# Antibody design against the RNA-binding protein YhbY

The target was the bacterial RNA-binding protein YhbY: MKLSSKQRKYLETLAHDLEPMVRIGKGGVTPTLIQSVIDNLKAQELVKVKILDNASVEKEDVADVLVEHADCTLVRIIGRVLILFRPKDEEKKRRIVLPADHEAD

The starting Fv, with heavy (HC) and light (LC) chains each numbered sequentially, was: VH: QVQLVQSGAEVKKPGASVKVSCKASGYDFTQYRMGWFRQAPGQGLEWIGDIFLIVGKTNYNEIFKGKATMTADTSTNTAYMELSSLRSEDTAVYYCSRRIGRRGFDYWGQGTLVTVSS VL: DIQMTQRPDSLSASVGDRVTMSCKSSQSLYYEPKNGDALTWYQQKPGQPPKLLIYWASTRASGVPDRFSGSGSGTDFTFTISSLQPEDIATYYCQNNYIPPLTFGQGTKVEIK

In silico complex, binder last:
Amino acid sequence: MKLSSKQRKYLETLAHDLEPMVRIGKGGVTPTLIQSVIDNLKAQELVKVKILDNASVEKEDVADVLVEHADCTLVRIIGRVLILFRPKDEEKKRRIVLPADHEAD
Amino acid sequence: QVQLVQSGAEVKKPGASVKVSCKASGYDFTQYRMGWFRQAPGQGLEWIGDIFLIVGKTNYNEIFKGKATMTADTSTNTAYMELSSLRSEDTAVYYCSRRIGRRGFDYWGQGTLVTVSS
Amino acid sequence: DIQMTQRPDSLSASVGDRVTMSCKSSQSLYYEPKNGDALTWYQQKPGQPPKLLIYWASTRASGVPDRFSGSGSGTDFTFTISSLQPEDIATYYCQNNYIPPLTFGQGTKVEIK
């Protein structure tokens, strides 16, 4: 899914007050962690993943893995926090409604 | 200290196959992608593909699909690349290298010369 | 596929000279989630593997002398050696690290007069 600059900023604003739902520590990225991210995205649509200081992982590699395997969009990397977005498949069940790309002038 | 040690040079006849190994040490092998590259004599670098061991996901450059097969063994921290149906134009130095996100490839193996004599 | 084109193919300069080379990509390498260009520069000396010098277009890797620098954005990138040293004889490659295939430029060979 591609996000416009307006949509990306909207999601960043929504994420500001969220607590990280998934933490990556010394164990790094595992299949179980990936599944936890998938489950949280399906429930919440917008999820923060925090990479702890003691994790020996590269944040851009983690982001690439999660985008690919959780079928989600990377909104932003802020420090050691990844902001991920996946809208629910059924539009009527969506918790987050993105602003329109095109506005009437 | 990160090290990537590749298997030694190989001389093969056309039609044979070769399996190059790349043993990693000094980091968590499963947490990074391992890339493979070809450099024919006097030529530039070509990305063959990479493998990410957490999920067993491989990405191949289209021109190497069917030619190269990448695998890994997490119990020995060793990545492998097998080249099949060797031809004289496959003569090259082959490198493994650790991918560090979109920053590129920070540690490289010493290279493995594969010579295919007709 | 993103094509990477380097200029010149080769150059010859004296010790102490400022050396500049260009790299152009056929598509933007800008990665918005990180606000950076996924362009990497490598040095390869004869008989050796490549060495990563510059990433994110302008950030020097650890231990790389500050005479090496990178600049540019989008599709147009420049690599500079501010004062050429004898040990800088090598071929320099740029690489797309934005999206696969992770293509290289053809290289710029640097020689000492």

All structures and outcomes here were predicted rather than measured, and real binding may differ.

## Trial 1: HC Y32E

HC Y32E, in CDR-H1, was predicted to be harmful. The tyrosine had only grazed target S56, E58 and D61, but with glutamate the complex could not be modelled reliably. A negative charge beside those target carboxylates may have been repelled. The starting design remained the template.

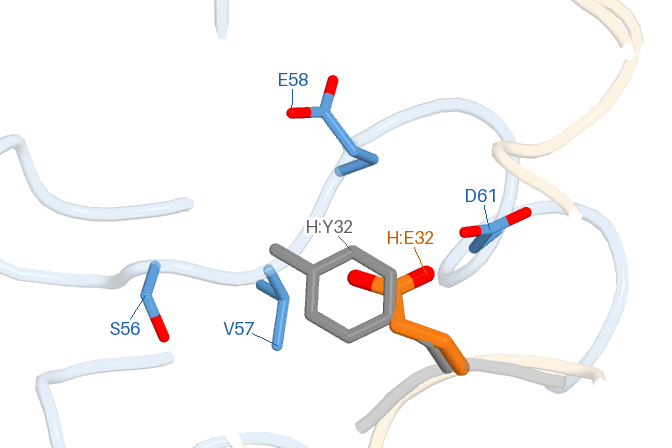
HC Y32E near target S56, V57, E58 and D61, with the old side chain in gray, the new in orange and the target in blue. These views use one predicted model apiece and draw its polar contacts as dashes; the discussion ignores those that don't recur across predictions.

## Trial 2: HC R33S/R99Y/R102K

The calculation strongly disfavored HC R33S/R99Y/R102K, and the swaps were dropped. HC R33 in CDR-H1 had formed a salt bridge with target E68. In CDR-H3, R102 had paired with target D64 and R99 had brushed target D61. No dependable binding mode remained, perhaps because positive charge was withdrawn from an acidic helix, though no single swap could be blamed.

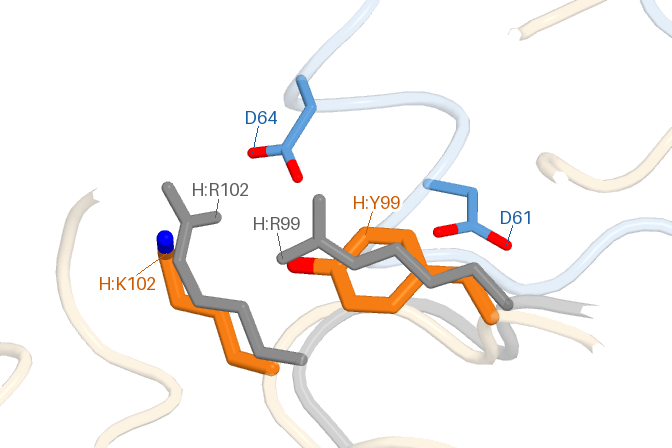
HC R102K and R99Y beside target D61 and D64.

## Trial 3: LC P33I

With LC P33I, in CDR-L1, predicted affinity decreased. The proline had rested on target L74 and shared a backbone hydrogen bond with target I77, along a strand. Isoleucine packed against target R8, L74 and R76, but the backbone bond disappeared, and neighboring LC E32 lost its salt bridge to target R8. The branched side chain may have crowded that pairing. The template was unchanged.

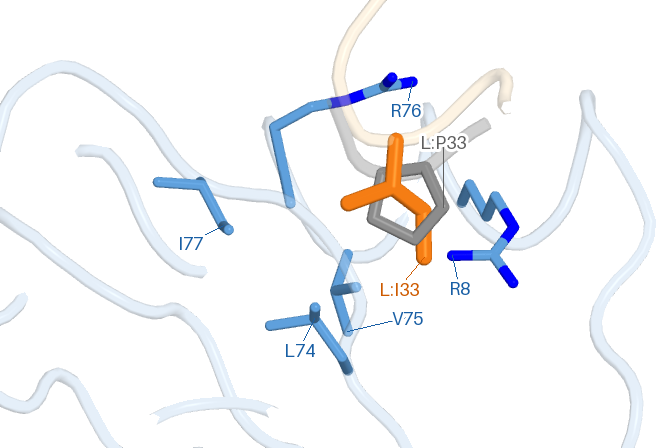
LC P33I with target R8 and the L74–I77 strand.

## Trial 4: HC R33Y

HC R33Y was predicted to be helpful and became the template. The arginine's salt bridge to target E68 gave way to a ring lying against target D61 and V65. HC R99 gained a salt bridge to target D61, and HC Q31 and Y32 added packing, while LC W56 left target E60. Covering the nonpolar valine, together with these adjustments, apparently outweighed the lost charge pair.

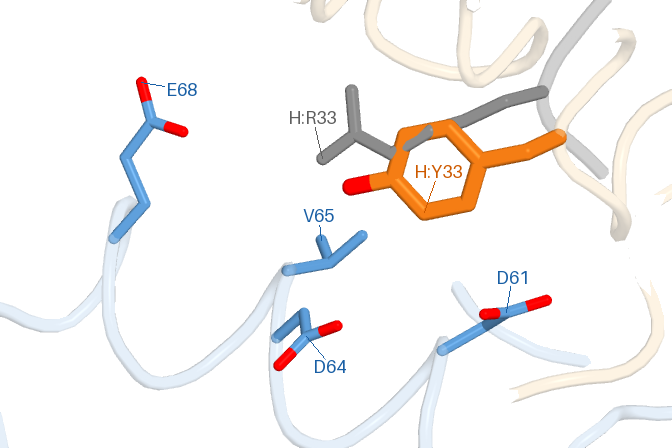
HC R33Y beside target D61, D64, V65 and E68.

## Trial 5: HC I54L/R99W and LC P33H

The modelled interface deteriorated sharply with HC I54L/R99W and LC P33H, so the template stayed. HC I54 in CDR-H2 had lightly touched target V29, LC P33 had held the target strand, and HC R99 had formed salt bridges with target D61 and D64. The variant had no trustworthy placement. Putting a bulky, neutral tryptophan against those acids was a plausible cause, but it was not tested alone.

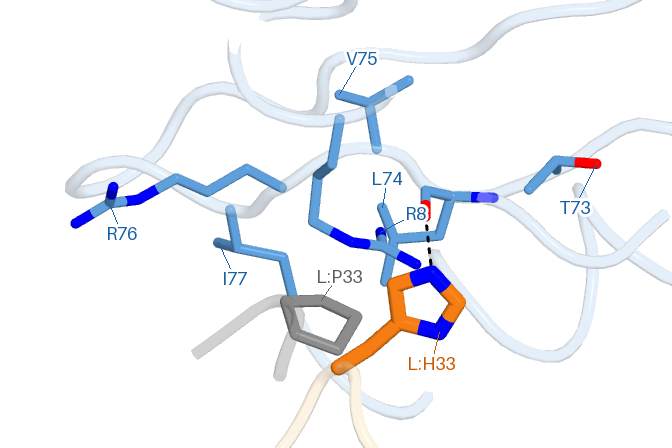
LC P33H with target R8 and T73–I77.

## Trial 6: HC Y33R and LC Y31N/N35T

HC Y33R with LC Y31N/N35T was predicted to bind far more weakly and was discarded. Previously, HC Y33 had covered target D61 and V65. In CDR-L1, Y31 had skimmed target E60, L74 and I77, and N35 had hydrogen-bonded to target R76. The new complex could not be placed with confidence. Since the starting design had docked with HC R33, the LC swaps probably contributed.

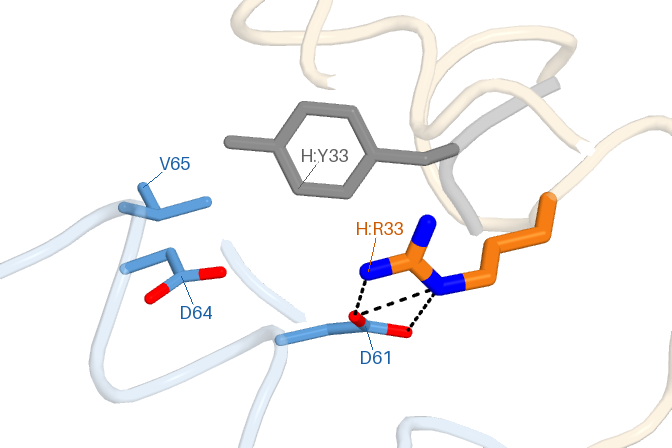
HC Y33R near target D61, D64 and V65.

## Trial 7: HC I54L/T58A and LC P33H

Predicted affinity increased greatly with HC I54L/T58A and LC P33H, giving a new template. Where isoleucine had merely brushed target V29, HC L54 packed along target V29, T30 and P31, a loop and helix start plausibly suited to leucine's shape. LC H33 kept the contact with target L74 without the backbone bond to I77. HC position 58, in CDR-H2, made no lasting contact either way.

The binder also shifted: HC Y33 left target D61, packed on E68 and hydrogen-bonded to E68 and H69. Credit could not be divided among the swaps. However, HC I54L and LC P33H had both appeared in trial 5, which strengthened the suspicion against HC R99W.

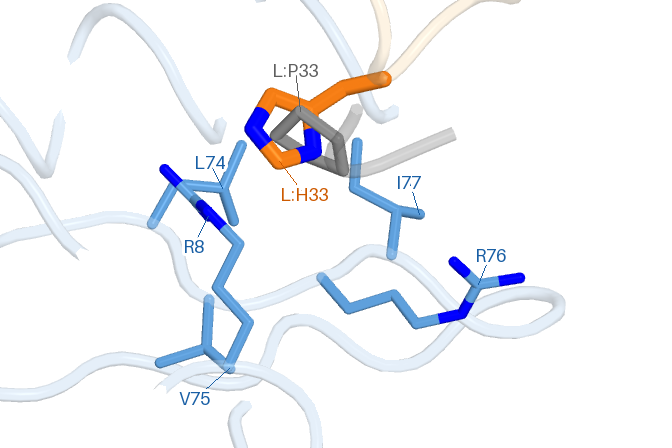
LC P33H against target R8 and L74–I77.

## Trial 8: HC N59H/I100L/G101P

HC N59H/I100L/G101P was predicted to be very harmful, and the template was retained. HC N59 in CDR-H2 had hydrogen-bonded to target E68, while I100 and G101 in CDR-H3 had sat at the edge of target D61. No credible binding mode emerged. Proline may have forbidden a loop shape that glycine allowed, or histidine may have fitted poorly against the glutamate.

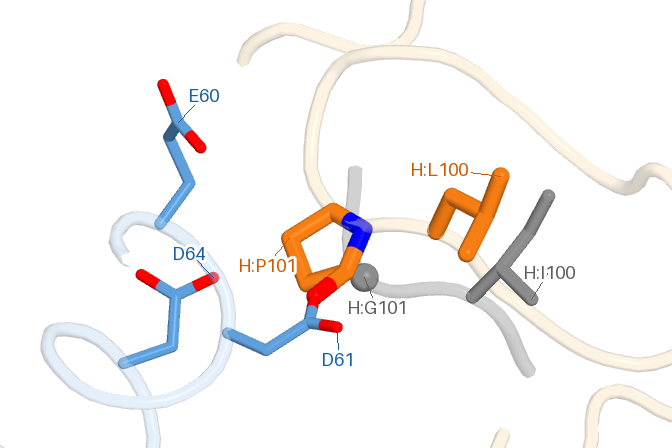
HC G101P and I100L near target E60, D61 and D64.

## Trial 9: HC F52H/R102H and LC H33Q

HC F52H/R102H with LC H33Q was heavily disfavored by the calculation and was not kept. In CDR-H2, F52 had packed on target V65 and H69, whereas histidine lay against target D61. HC H102 traded the salt bridge with target D64 for packing and a backbone hydrogen bond at E60. LC Q33 only skimmed the strand where histidine had packed on target L74.

The binder moved, and HC Y33 lost its hold on target E68 and H69. Giving up nonpolar packing and a charge pair together likely cost more than the new contacts returned.

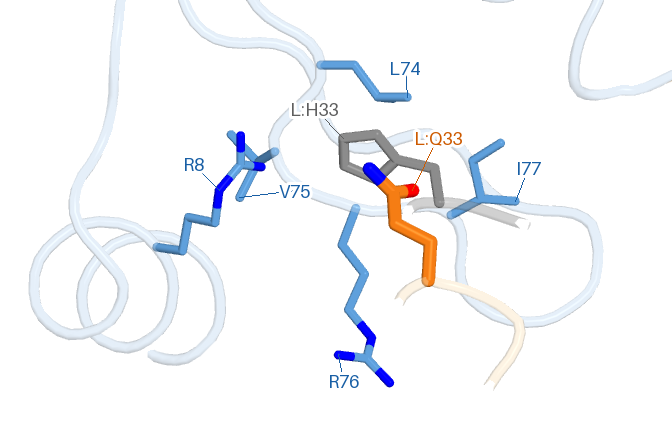
LC H33Q beside target R8 and L74–I77.

## Trial 10: LC D37N

LC D37N, in CDR-L1, was predicted to be harmless, with no clear gain. Neither residue made steady contact with the target, which may explain why removing the charge mattered little. The template kept aspartate.

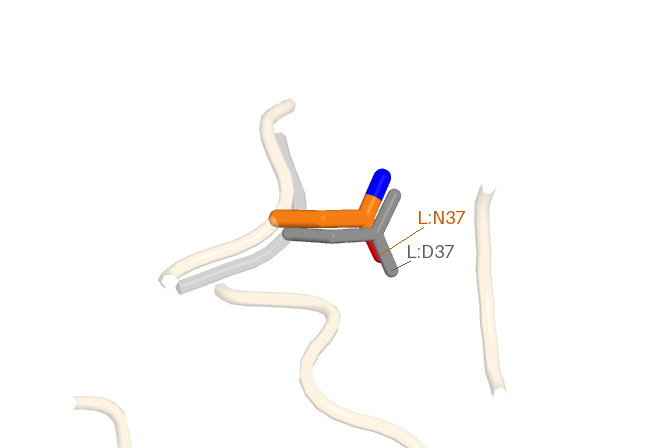
LC D37N, with no target residue close enough to be drawn.

## Trial 11: LC P100K

Predicted affinity was about the same with LC P100K, in CDR-L3. The proline had been clear of the target, and lysine only brushed target E68. Although the charges were complementary, no salt bridge formed. The swap was not carried forward.

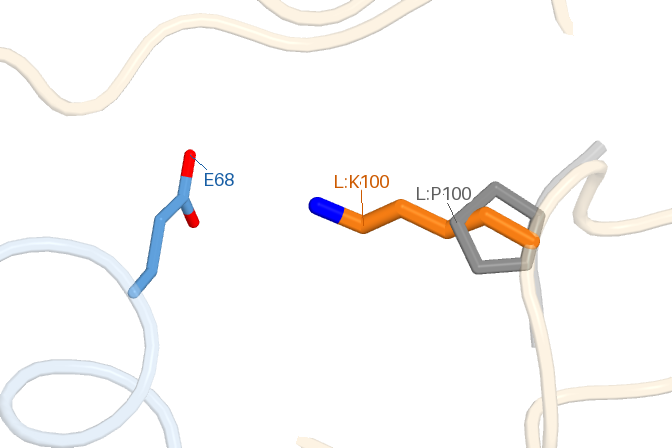
LC P100K near target E68.

## Trial 12: HC Y33F/L54Q/R103N

With HC Y33F/L54Q/R103N, the modelled interface deteriorated greatly, leaving the template in place. Lacking tyrosine's hydroxyl, HC F33 lost the hydrogen bonds to target E68 and H69 and lay on D61 and V65 instead. HC Q54 hydrogen-bonded to the backbone of target G27 and V29 and still packed on that loop, but no longer on P31. In CDR-H3, N103 lost contact where arginine had paired with target D61.

The binder shifted, also breaking the bond between HC N59 and target E68. The new loop contacts apparently could not make up for a loosened grip on the helix.

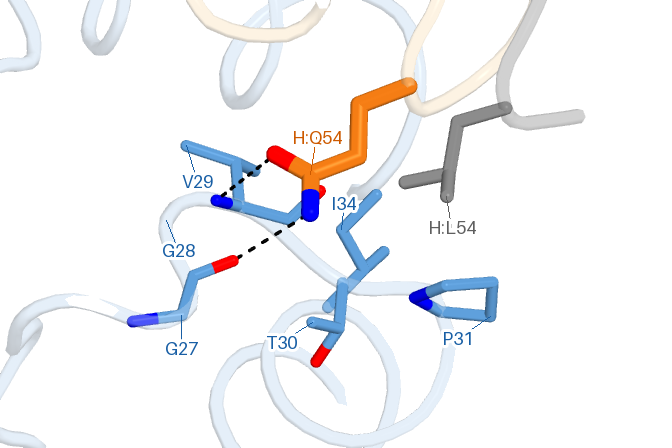
HC L54Q alongside target G27–P31 and I34.

## Trial 13: HC Q31D/Y33R/F52D

HC Q31D/Y33R/F52D was predicted to bind much more weakly and was set aside. HC Q31 in CDR-H1 had hydrogen-bonded to the backbone of target V29, while HC Y33 and F52 had together covered target V65, E68 and H69. The variant could not be docked convincingly. Removing both rings and adding aspartates near an acidic surface may each have contributed.

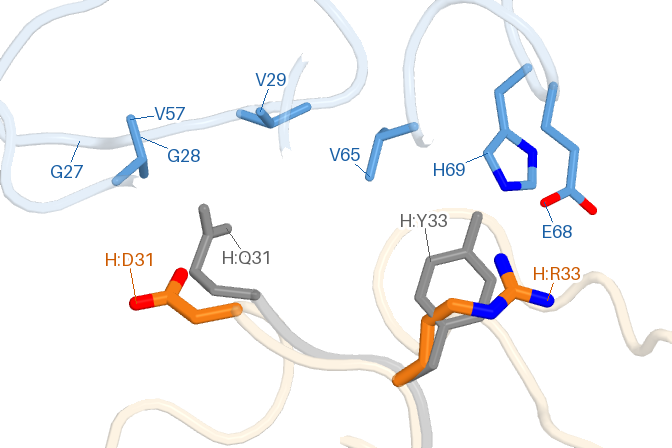
HC Y33R and Q31D, overlaid on the template's pose, with target G27–V29, V57, V65, E68 and H69.

## Trial 14: LC G36K

The calculation strongly disfavored LC G36K, in CDR-L1, so glycine stayed. Neither residue made steady target contact, yet HC Y33 exchanged its bonds to target E68 and H69 for packing on D61 and D64. Local contacts did not explain this. Glycine may have permitted a loop conformation that helped orient the whole Fv.

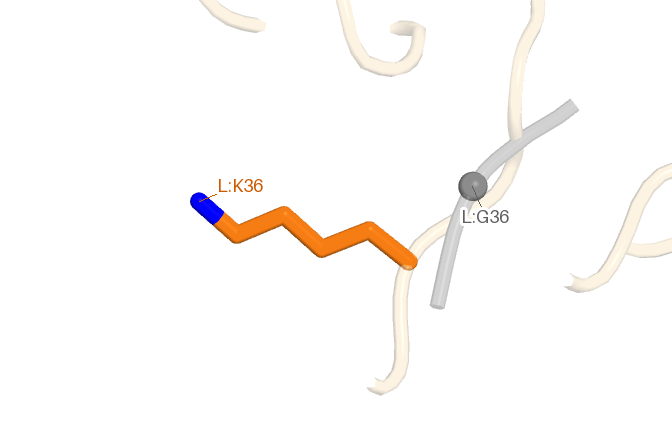
LC G36K, with no target residue within drawing range.

## Trial 15: HC L53P

HC L53P, in CDR-H2, was predicted to bind more tightly and became the template. Neither leucine nor proline engaged the target, so contacts offered no explanation. Proline may have stiffened the loop between HC F52 and L54, both of which packed on the target.

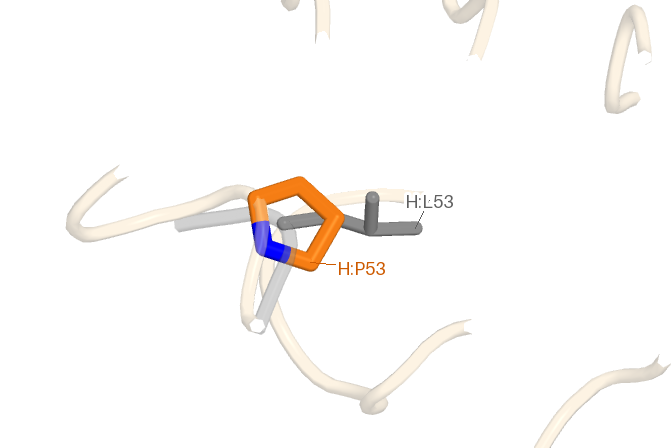
HC L53P, with no target residue near enough to be shown.

## Final design and predicted preferences

The best design carried HC R33Y/L53P/I54L/T58A and LC P33H, and was predicted to bind far more tightly than the start, with a confidently modelled interface.

Its sequence was: VH: QVQLVQSGAEVKKPGASVKVSCKASGYDFTQYYMGWFRQAPGQGLEWIGDIFPLVGKANYNEIFKGKATMTADTSTNTAYMELSSLRSEDTAVYYCSRRIGRRGFDYWGQGTLVTVSS VL: DIQMTQRPDSLSASVGDRVTMSCKSSQSLYYEHKNGDALTWYQQKPGQPPKLLIYWASTRASGVPDRFSGSGSGTDFTFTISSLQPEDIATYYCQNNYIPPLTFGQGTKVEIK

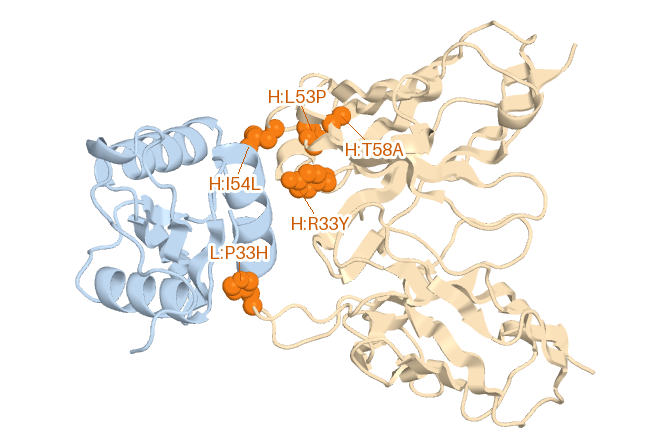
The final complex, with the target in pale blue, the binder in pale orange and side chains that differ from the start as orange spheres.

The predictions favored aromatic residues against the target helix: HC F52 on V65 and H69, and HC Y33 with a hydroxyl for E68 and H69. HC V55 added packing there, while HC K57 and N59 gave target E68 a cationic partner and a hydrogen-bond donor. HC R102 and R103 matched the helix's other acids, D64 and D61.

On either side, the favored design placed HC Q31 against the backbone of target V29, nonpolar HC L54 along target V29–P31, LC H33 on target L74, LC K34 on target E60, and acidic LC E32 opposite target R8. Away from the target, HC P53 and LC G36 were preferred, possibly for loop shape.

The calculations argued against glutamate at HC 32, isoleucine at LC 33 and lysine at LC 36. They also disfavored replacing the CDR-H3 arginines or HC F52, although those swaps were only tested in combinations.